Single-residue edits to a nanobody against a glycosyl transferase family 28 domain protein

An aspartate on a β-strand was the most distinctive residue of the site, offering a binder both a negative charge and backbone groups for hydrogen bonding. The target was a glycosyl transferase family 28 C-terminal domain-containing protein from Rhodobacterales, and the binder was a 119-residue nanobody. All structures and effects on binding described here were computed by a predictive model, not measured in a laboratory.

Target sequence: MIFLTVGTQLPFDRLVQSVDAWAEANPSVPVFAQVGAVGRQGYTPRHMDFAASLPAQDYDQRCKTARLVIAHAGTGSFIKALSMGTPLLAMPRRAEFGEHRNDHQVATANHFAGRDGISIVSDPTELAPAITRLLATDAVAPILSPYASDALLASIRTVIFDEQ

Starting binder sequence: QVQLVESGGGLVQPGGSLRLSCAASGSISSFNRVGWYRQAPGEQRESVASMFAEGNISYADSVKGRFTISRDNAKNTVALQMNSLKPEDTAVYYCHAVEGDDYGGSEYWGQGTQVTVSS

Structure prediction before any mutation:
Amino acid sequence: MIFLTVGTQLPFDRLVQSVDAWAEANPSVPVFAQVGAVGRQGYTPRHMDFAASLPAQDYDQRCKTARLVIAHAGTGSFIKALSMGTPLLAMPRRAEFGEHRNDHQVATANHFAGRDGISIVSDPTELAPAITRLLATDAVAPILSPYASDALLASIRTVIFDEQ
Amino acid sequence: QVQLVESGGGLVQPGGSLRLSCAASGSISSFNRVGWYRQAPGEQRESVASMFAEGNISYADSVKGRFTISRDNAKNTVALQMNSLKPEDTAVYYCHAVEGDDYGGSEYWGQGTQVTVSS
Repeated sequence: MIFLTVGTQLPFDRLVQSVDAWAEANPSVPVFAQVGAVGRQGYTPRHMDFAASLPAQDYDQRCKTARLVIAHAGTGSFIKALSMGTPLLAMPRRAEFGEHRNDHQVATANHFAGRDGISIVSDPTELAPAITRLLATDAVAPILSPYASDALLASIRTVIFDEQ
Repeated sequence: QVQLVESGGGLVQPGGSLRLSCAASGSISSFNRVGWYRQAPGEQRESVASMFAEGNISYADSVKGRFTISRDNAKNTVALQMNSLKPEDTAVYYCHAVEGDDYGGSEYWGQGTQVTVSS
């Protein structure tokens, strides 16, 4: 099972449409998508199951049990995946496409780039190859320890503070 | 192992109707996804209608408003009601299901049933 999440407030059609196209080509791999909005306000998936929002406990369970989480590059996405040891593929929202007020998610993604279990793509055309590669490796992300290194804790605090 | 068996295909005139049925050997309520694909000669197989575990239903744009997917839990079947049929709907129709939710799914295909729309 792949879990796709875009947050609860804004659609992210570039991400959802690209993952939906991958799901069409890969019908044996179930995808569940939390998509924020559908219909006039957002793309409605055709090849994966979805919900606009999820209760927090259901969200956490899907993050924990997924083979791969695909997400917008919000700080919560990175922290959740690292705390649960689930591989993450993230794409940042961009202001130029009307997806966010600014490009803050690009900076957030840069803070987590290069970390084991974190993969970043900036262009939806990169999503399908990245999904296929990550599933083929059957990778297991490191679990964020309650005793995480001081350097990691400092990086997380910086990202959270900047997102205020 | 799940087996899927289609029925209800045939020859029909343009504007006519057909009802396809798919019988499953496993419980259809346990599928993550169940639905119908079709393949016309020389074309790639395409999704026609899908029913998901959360109750969402998806249709191809070319069939919206004409086709209706439904399930009958008592008969353990999935049906595709096809109305206002066009020559472009001529294809082999396949029942498709995906089972499992725990790090992998099992994918099942029926053998297909021919639908021909022609005068």

Residues were numbered sequentially along each chain, not by an antibody scheme. In the starting complex, the binder's CDR2 loop lay along target residues Arg46 to Phe50, which included that aspartate, Asp49. CDR1 touched target Pro30, while CDR3 reached target Pro27, Ser28, Pro30, Thr65 and Arg67. Each step edited the best design so far, called the current lead, and was judged against it.

Step 1. The sequence containing Tyr103Glu, in CDR3, was predicted to bind more loosely than the starting design. The tyrosine had rested against target Thr65 and made a backbone hydrogen bond to target Arg67. The variant could not be placed reliably, so the contacts did not explain why a glutamate fared poorly near an arginine. The edit was dropped.

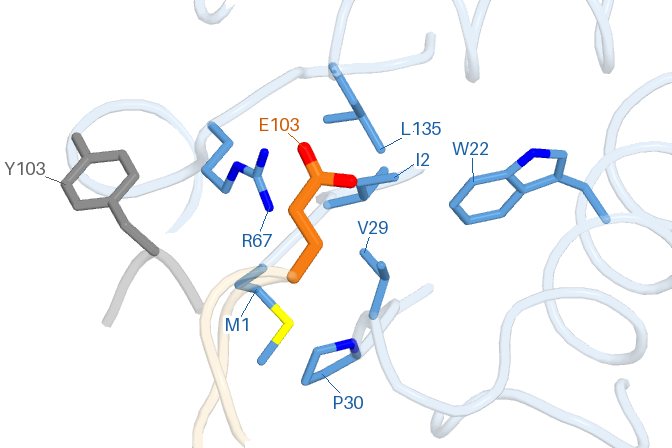
Tyr103Glu overlaid on the earlier pose, with the old side chain gray, the new one orange and target residues, including Met1, Pro30 and Arg67, blue. Throughout, dashed lines are the polar contacts of just the one model drawn; the text counts only contacts that most of the models share.

Step 2. Once Ala53Ser was in CDR2, predicted affinity was lower, and the starting design remained the current lead. The alanine had hydrogen-bonded to target Asp49 through its backbone, which serine could in principle also do. The variant's pose was uncertain, but a polar group may have been costly to accommodate beside that bond.

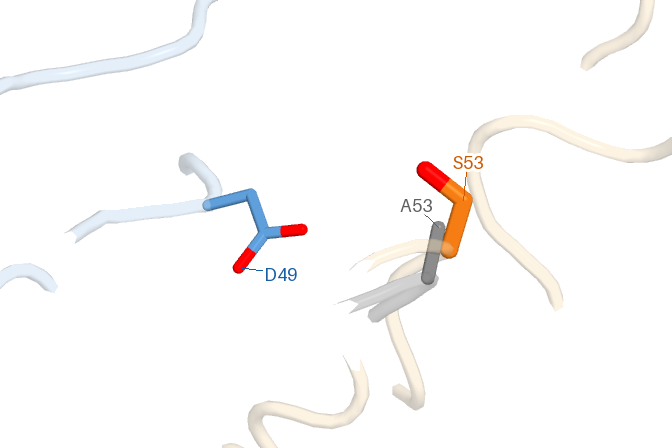
Ala53Ser beside target Asp49.

Step 3. When Phe52Leu was introduced into CDR2, predicted binding weakened, and the edit was discarded. The phenylalanine had lain across target His47, Met48 and Asp49, whereas leucine yielded no dependable complex. A shorter, branched side chain probably covered this stretch less well than a flat ring.

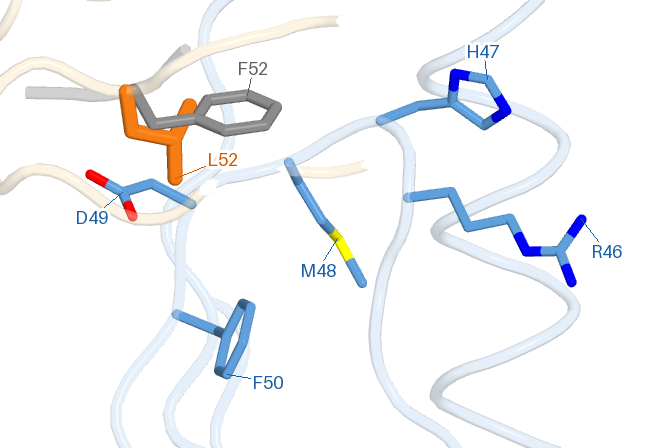
Phe52Leu overlaid on the earlier pose, with target residues Arg46 to Phe50.

Step 4. Modeling suggested that, upon Glu107Ala in CDR3, the binder lost affinity for the target. The glutamate had touched target Ser28 and hydrogen-bonded to its backbone. Alanine's methyl group cannot make such a bond, a plausible cause of the loss, although the variant's placement was unresolved. Glutamate was retained.

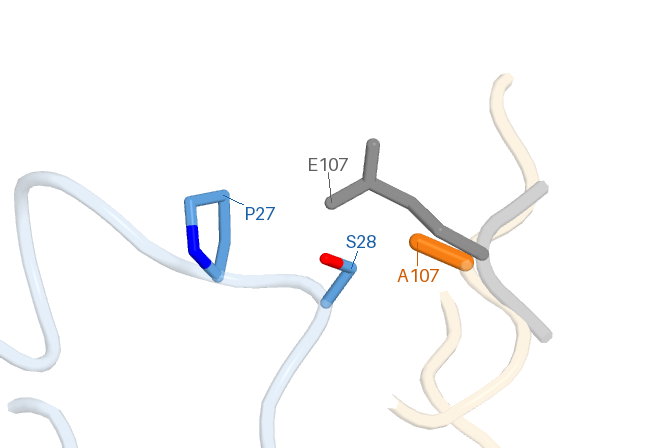
Glu107Ala with target Pro27 and Ser28.

Step 5. Within CDR2, the Glu54His edit increased predicted affinity. The glutamate had formed a salt bridge with target Arg62 but also sat close to the like charge of target Asp49. Histidine kept the packing against target Phe32 and Asp49 and the backbone bond to Asp49, and it made hydrogen bonds to both Asp49 and Arg62. Relief of the repulsion probably outweighed the lost salt bridge. This variant became the current lead.

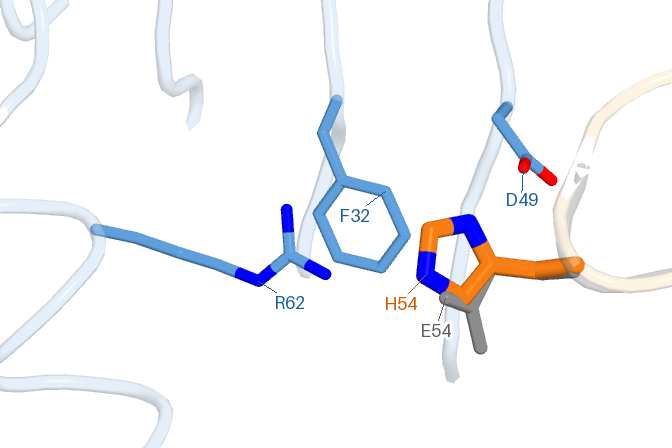
Glu54His among target Phe32, Asp49 and Arg62.

Step 6. The sequence containing Val98Trp, in CDR3, was predicted to bind far more loosely and was set aside. The valine had fitted against Ser28 and Pro30 in a target loop. No trustworthy arrangement emerged with tryptophan, whose large indole may have been too bulky for the space.

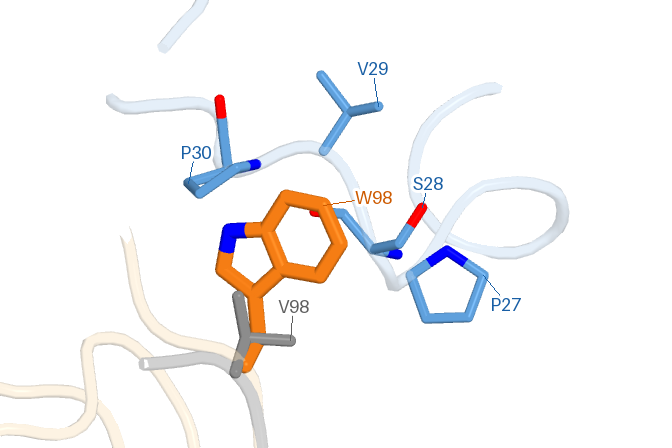
Val98Trp overlaid on the earlier pose, with target residues Pro27 to Pro30.

Step 7. With Tyr103Trp in the sequence, computed affinity was essentially unchanged. In the current lead, the tyrosine leaned on target Arg67. Tryptophan preserved that contact and added a backbone hydrogen bond to the same residue, but neither the bond nor the larger ring brought an evident benefit. Tyrosine stayed.

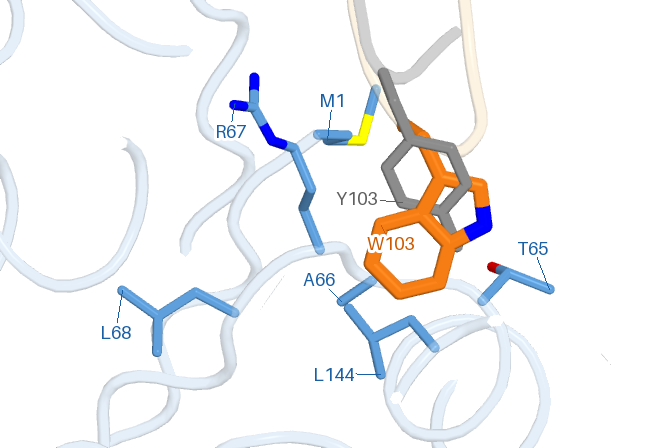
Tyr103Trp near target Met1, Thr65, Ala66 and Arg67.

Step 8. When Ala53Asn was introduced, modeled binding weakened, and alanine was kept. Its backbone hydrogen bond to target Asp49 was absent in the variant, where asparagine only grazed that residue. Together with the serine result, this suggested that a small, nonpolar side chain let the CDR2 backbone approach the target strand most easily.

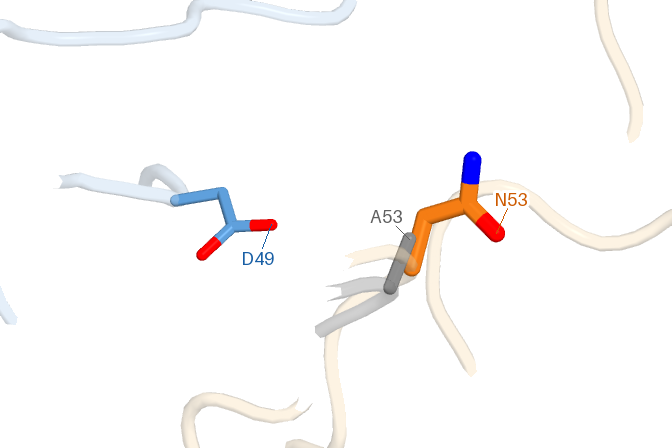
Ala53Asn beside target Asp49.

Step 9. Modeling suggested that, upon Asn56Gly in CDR2, the binder lost a great deal of affinity. The asparagine had hydrogen-bonded to target Asp49 and to the backbone of target Phe50, against which it also rested. The glycine variant found no well-defined position, probably because these side-chain interactions were gone and the loop was more flexible. It was not carried forward.

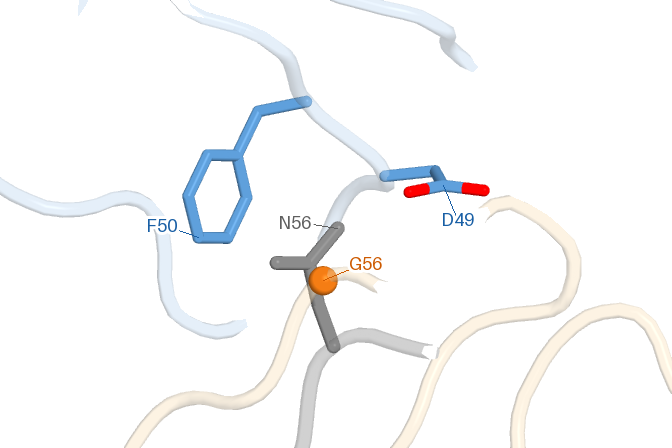
Asn56Gly with target Asp49 and Phe50.

Step 10. Within the binder, the Phe52Met edit sharply decreased predicted affinity and was rejected. The ring's contacts with target His47, Met48 and Asp49 gave way to an uncertain complex. Methionine, like leucine, is hydrophobic, so hydrophobicity alone appeared insufficient here.

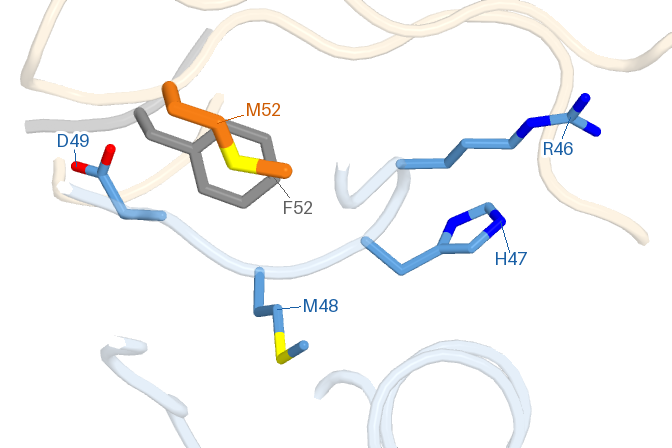
Phe52Met with target residues Arg46 to Asp49.

Step 11. The sequence containing Tyr103Gly was predicted to bind about as tightly as the current lead, which was retained. Glycine kept only a trace of the tyrosine's contact with target Arg67. Since both enlarging and removing the ring were tolerated, it seemed to contribute little, and the earlier loss with glutamate more likely reflected something glutamate introduced.

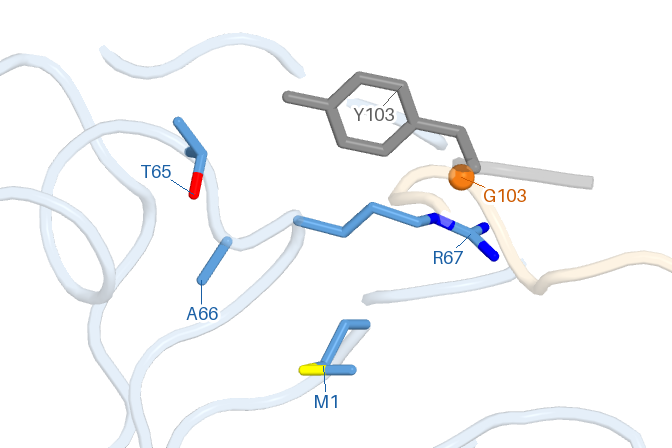
Tyr103Gly near target Met1, Thr65, Ala66 and Arg67.

Step 12. Once Asn56Phe was in the sequence, expected affinity was much lower, and the edit was dropped. A phenyl ring cannot reproduce the asparagine's hydrogen bonds to target Asp49 and Phe50, and no credible binding mode was found. With both glycine and a large hydrophobe disfavored, the position appeared to need a compact polar group.

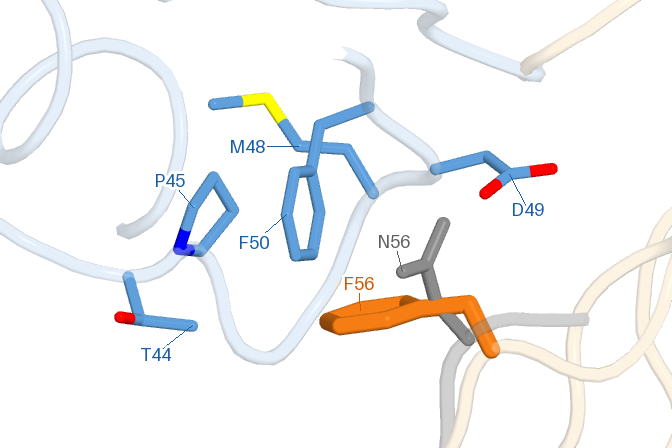
Asn56Phe overlaid on the earlier pose, near target Pro45, Met48, Asp49 and Phe50.

Step 13. When Phe52Tyr was introduced, predicted binding weakened. Tyrosine maintained the ring contacts with target His47, Met48 and Asp49 and added hydrogen bonds to the target backbone at Arg46, His47 and Met48. Elsewhere, binder His54 lost its bond to target Arg62. That loss, or the cost of stripping water from the hydroxyl, may have outweighed the new bonds. Phenylalanine was kept.

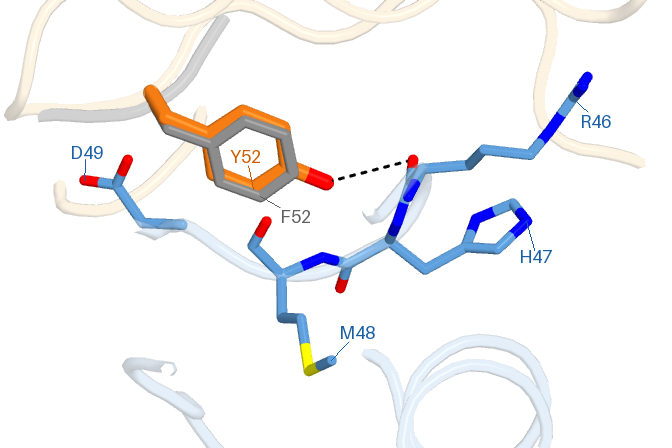
Phe52Tyr with target residues Arg46 to Asp49.

Step 14. Modeling suggested that, upon Asn32Tyr in CDR1, the binder gained a great deal of affinity. The asparagine had contacted only target Pro30. Tyrosine extended the packing to target Val31 and Asp49 and hydrogen-bonded to the backbone of both. Its long, rigid side chain apparently anchored CDR1 to two target strands at once. This variant, which also carried Glu54His, became the current lead.

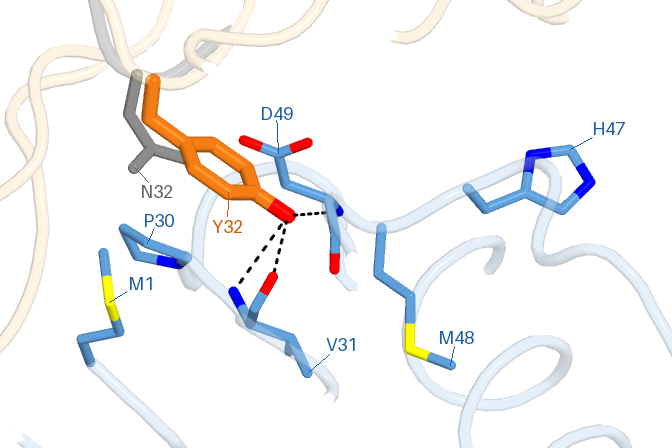
Asn32Tyr near target Pro30, Val31 and Asp49.

Step 15. Within CDR1, the Tyr32Met edit greatly decreased computed affinity and was discarded. Methionine touched target Met1 and Pro30 but lost the packing and hydrogen bonds at target Val31 and Asp49. Binder Tyr103 gained contact with target Thr65, and binder Glu107 a bond to target Ser28, while binder Tyr59 lost a backbone bond to target Arg46 and binder Val98 parted from Ser28. The result suggested that tyrosine's ring and hydroxyl supplied what a flexible hydrophobe could not.

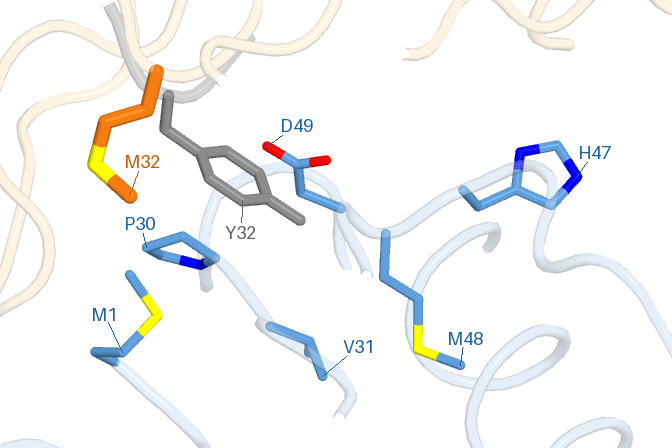
Tyr32Met near target Met1, Pro30, Val31 and Asp49.

Step 16. The sequence containing Phe52Lys was predicted to bind far more loosely, leaving the current lead in place. The variant could not be positioned with any certainty. A flexible, charged chain was presumably a poor substitute for the ring over target His47, Met48 and Asp49, even with the aspartate's opposite charge nearby.

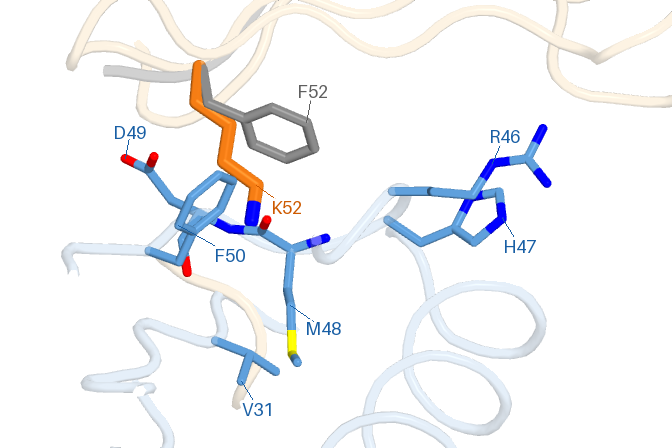
Phe52Lys overlaid on the earlier pose, with target Val31 and Arg46 to Phe50.

Step 17. Once Gly104Arg was in CDR3, predicted affinity was higher. The glycine had only brushed target Met1 and Pro30, whereas arginine formed a salt bridge with target Asp138. It also came near the like charge of target Arg67, and binder His54 lost its side-chain bonds to target Asp49 and Arg62 and its packing against Asp49. The new ion pair seemed to outweigh these costs, and the variant became the current lead.

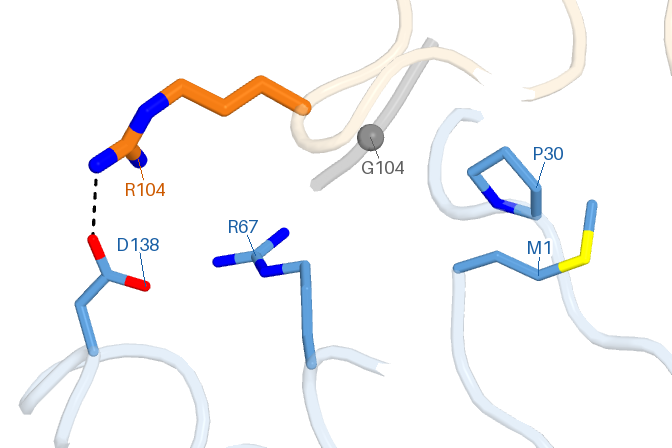
Gly104Arg with target Met1, Pro30, Arg67 and Asp138.

Step 18. When Arg104Ala was introduced, modeled binding weakened, so arginine was retained. Alanine gave up the salt bridge to target Asp138 and made only marginal contact with target Pro30 and Arg67. Binder His54 recovered its interactions with target Asp49 and Arg62, but this did not compensate, supporting the inference that the salt bridge accounted for arginine's advantage.

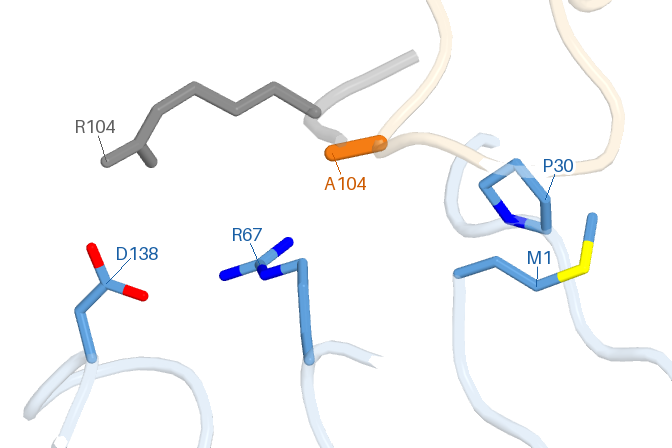
Arg104Ala with target Met1, Pro30, Arg67 and Asp138.

The best design overall came from step 17. It combined Asn32Tyr, Glu54His and Gly104Arg, gave a confidently modeled interface and was predicted to bind far better than the starting design.

Final binder sequence: QVQLVESGGGLVQPGGSLRLSCAASGSISSFYRVGWYRQAPGEQRESVASMFAHGNISYADSVKGRFTISRDNAKNTVALQMNSLKPEDTAVYYCHAVEGDDYRGSEYWGQGTQVTVSS

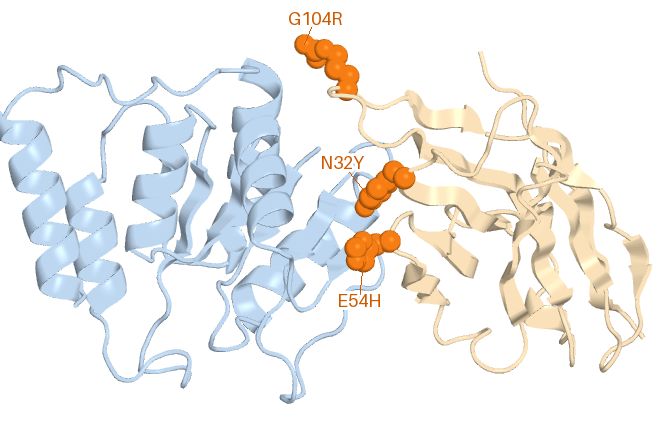
The whole final complex, with the target pale blue, the binder pale orange and the side chains changed by Asn32Tyr, Glu54His and Gly104Arg as orange spheres.

The predictions favored a binder that gripped target Asp49 and the backbone around it with both CDR1 and CDR2. Binder position 32 did best with tyrosine, which could pack while hydrogen-bonding to the target backbone. Position 52 called for a plain aromatic ring, as leucine, methionine, lysine and even tyrosine fell short of phenylalanine. Position 53 favored small, nonpolar alanine, and position 56 the compact amide of asparagine. At position 54, histidine was preferred to an acid facing target Asp49.

In the binder's CDR3, the predictions favored arginine at 104 within reach of target Asp138, valine over bulky tryptophan at 98, and glutamate over alanine at 107 beside target Ser28. Position 103 tolerated large changes in size, although glutamate was disfavored. The edits to avoid, by these predictions, were those that altered the ring at 52, enlarged the small residues at 53 and 98, or removed the hydrogen-bonding groups at 32 and 56. Extra hydrogen bonds alone did not guarantee better predicted binding.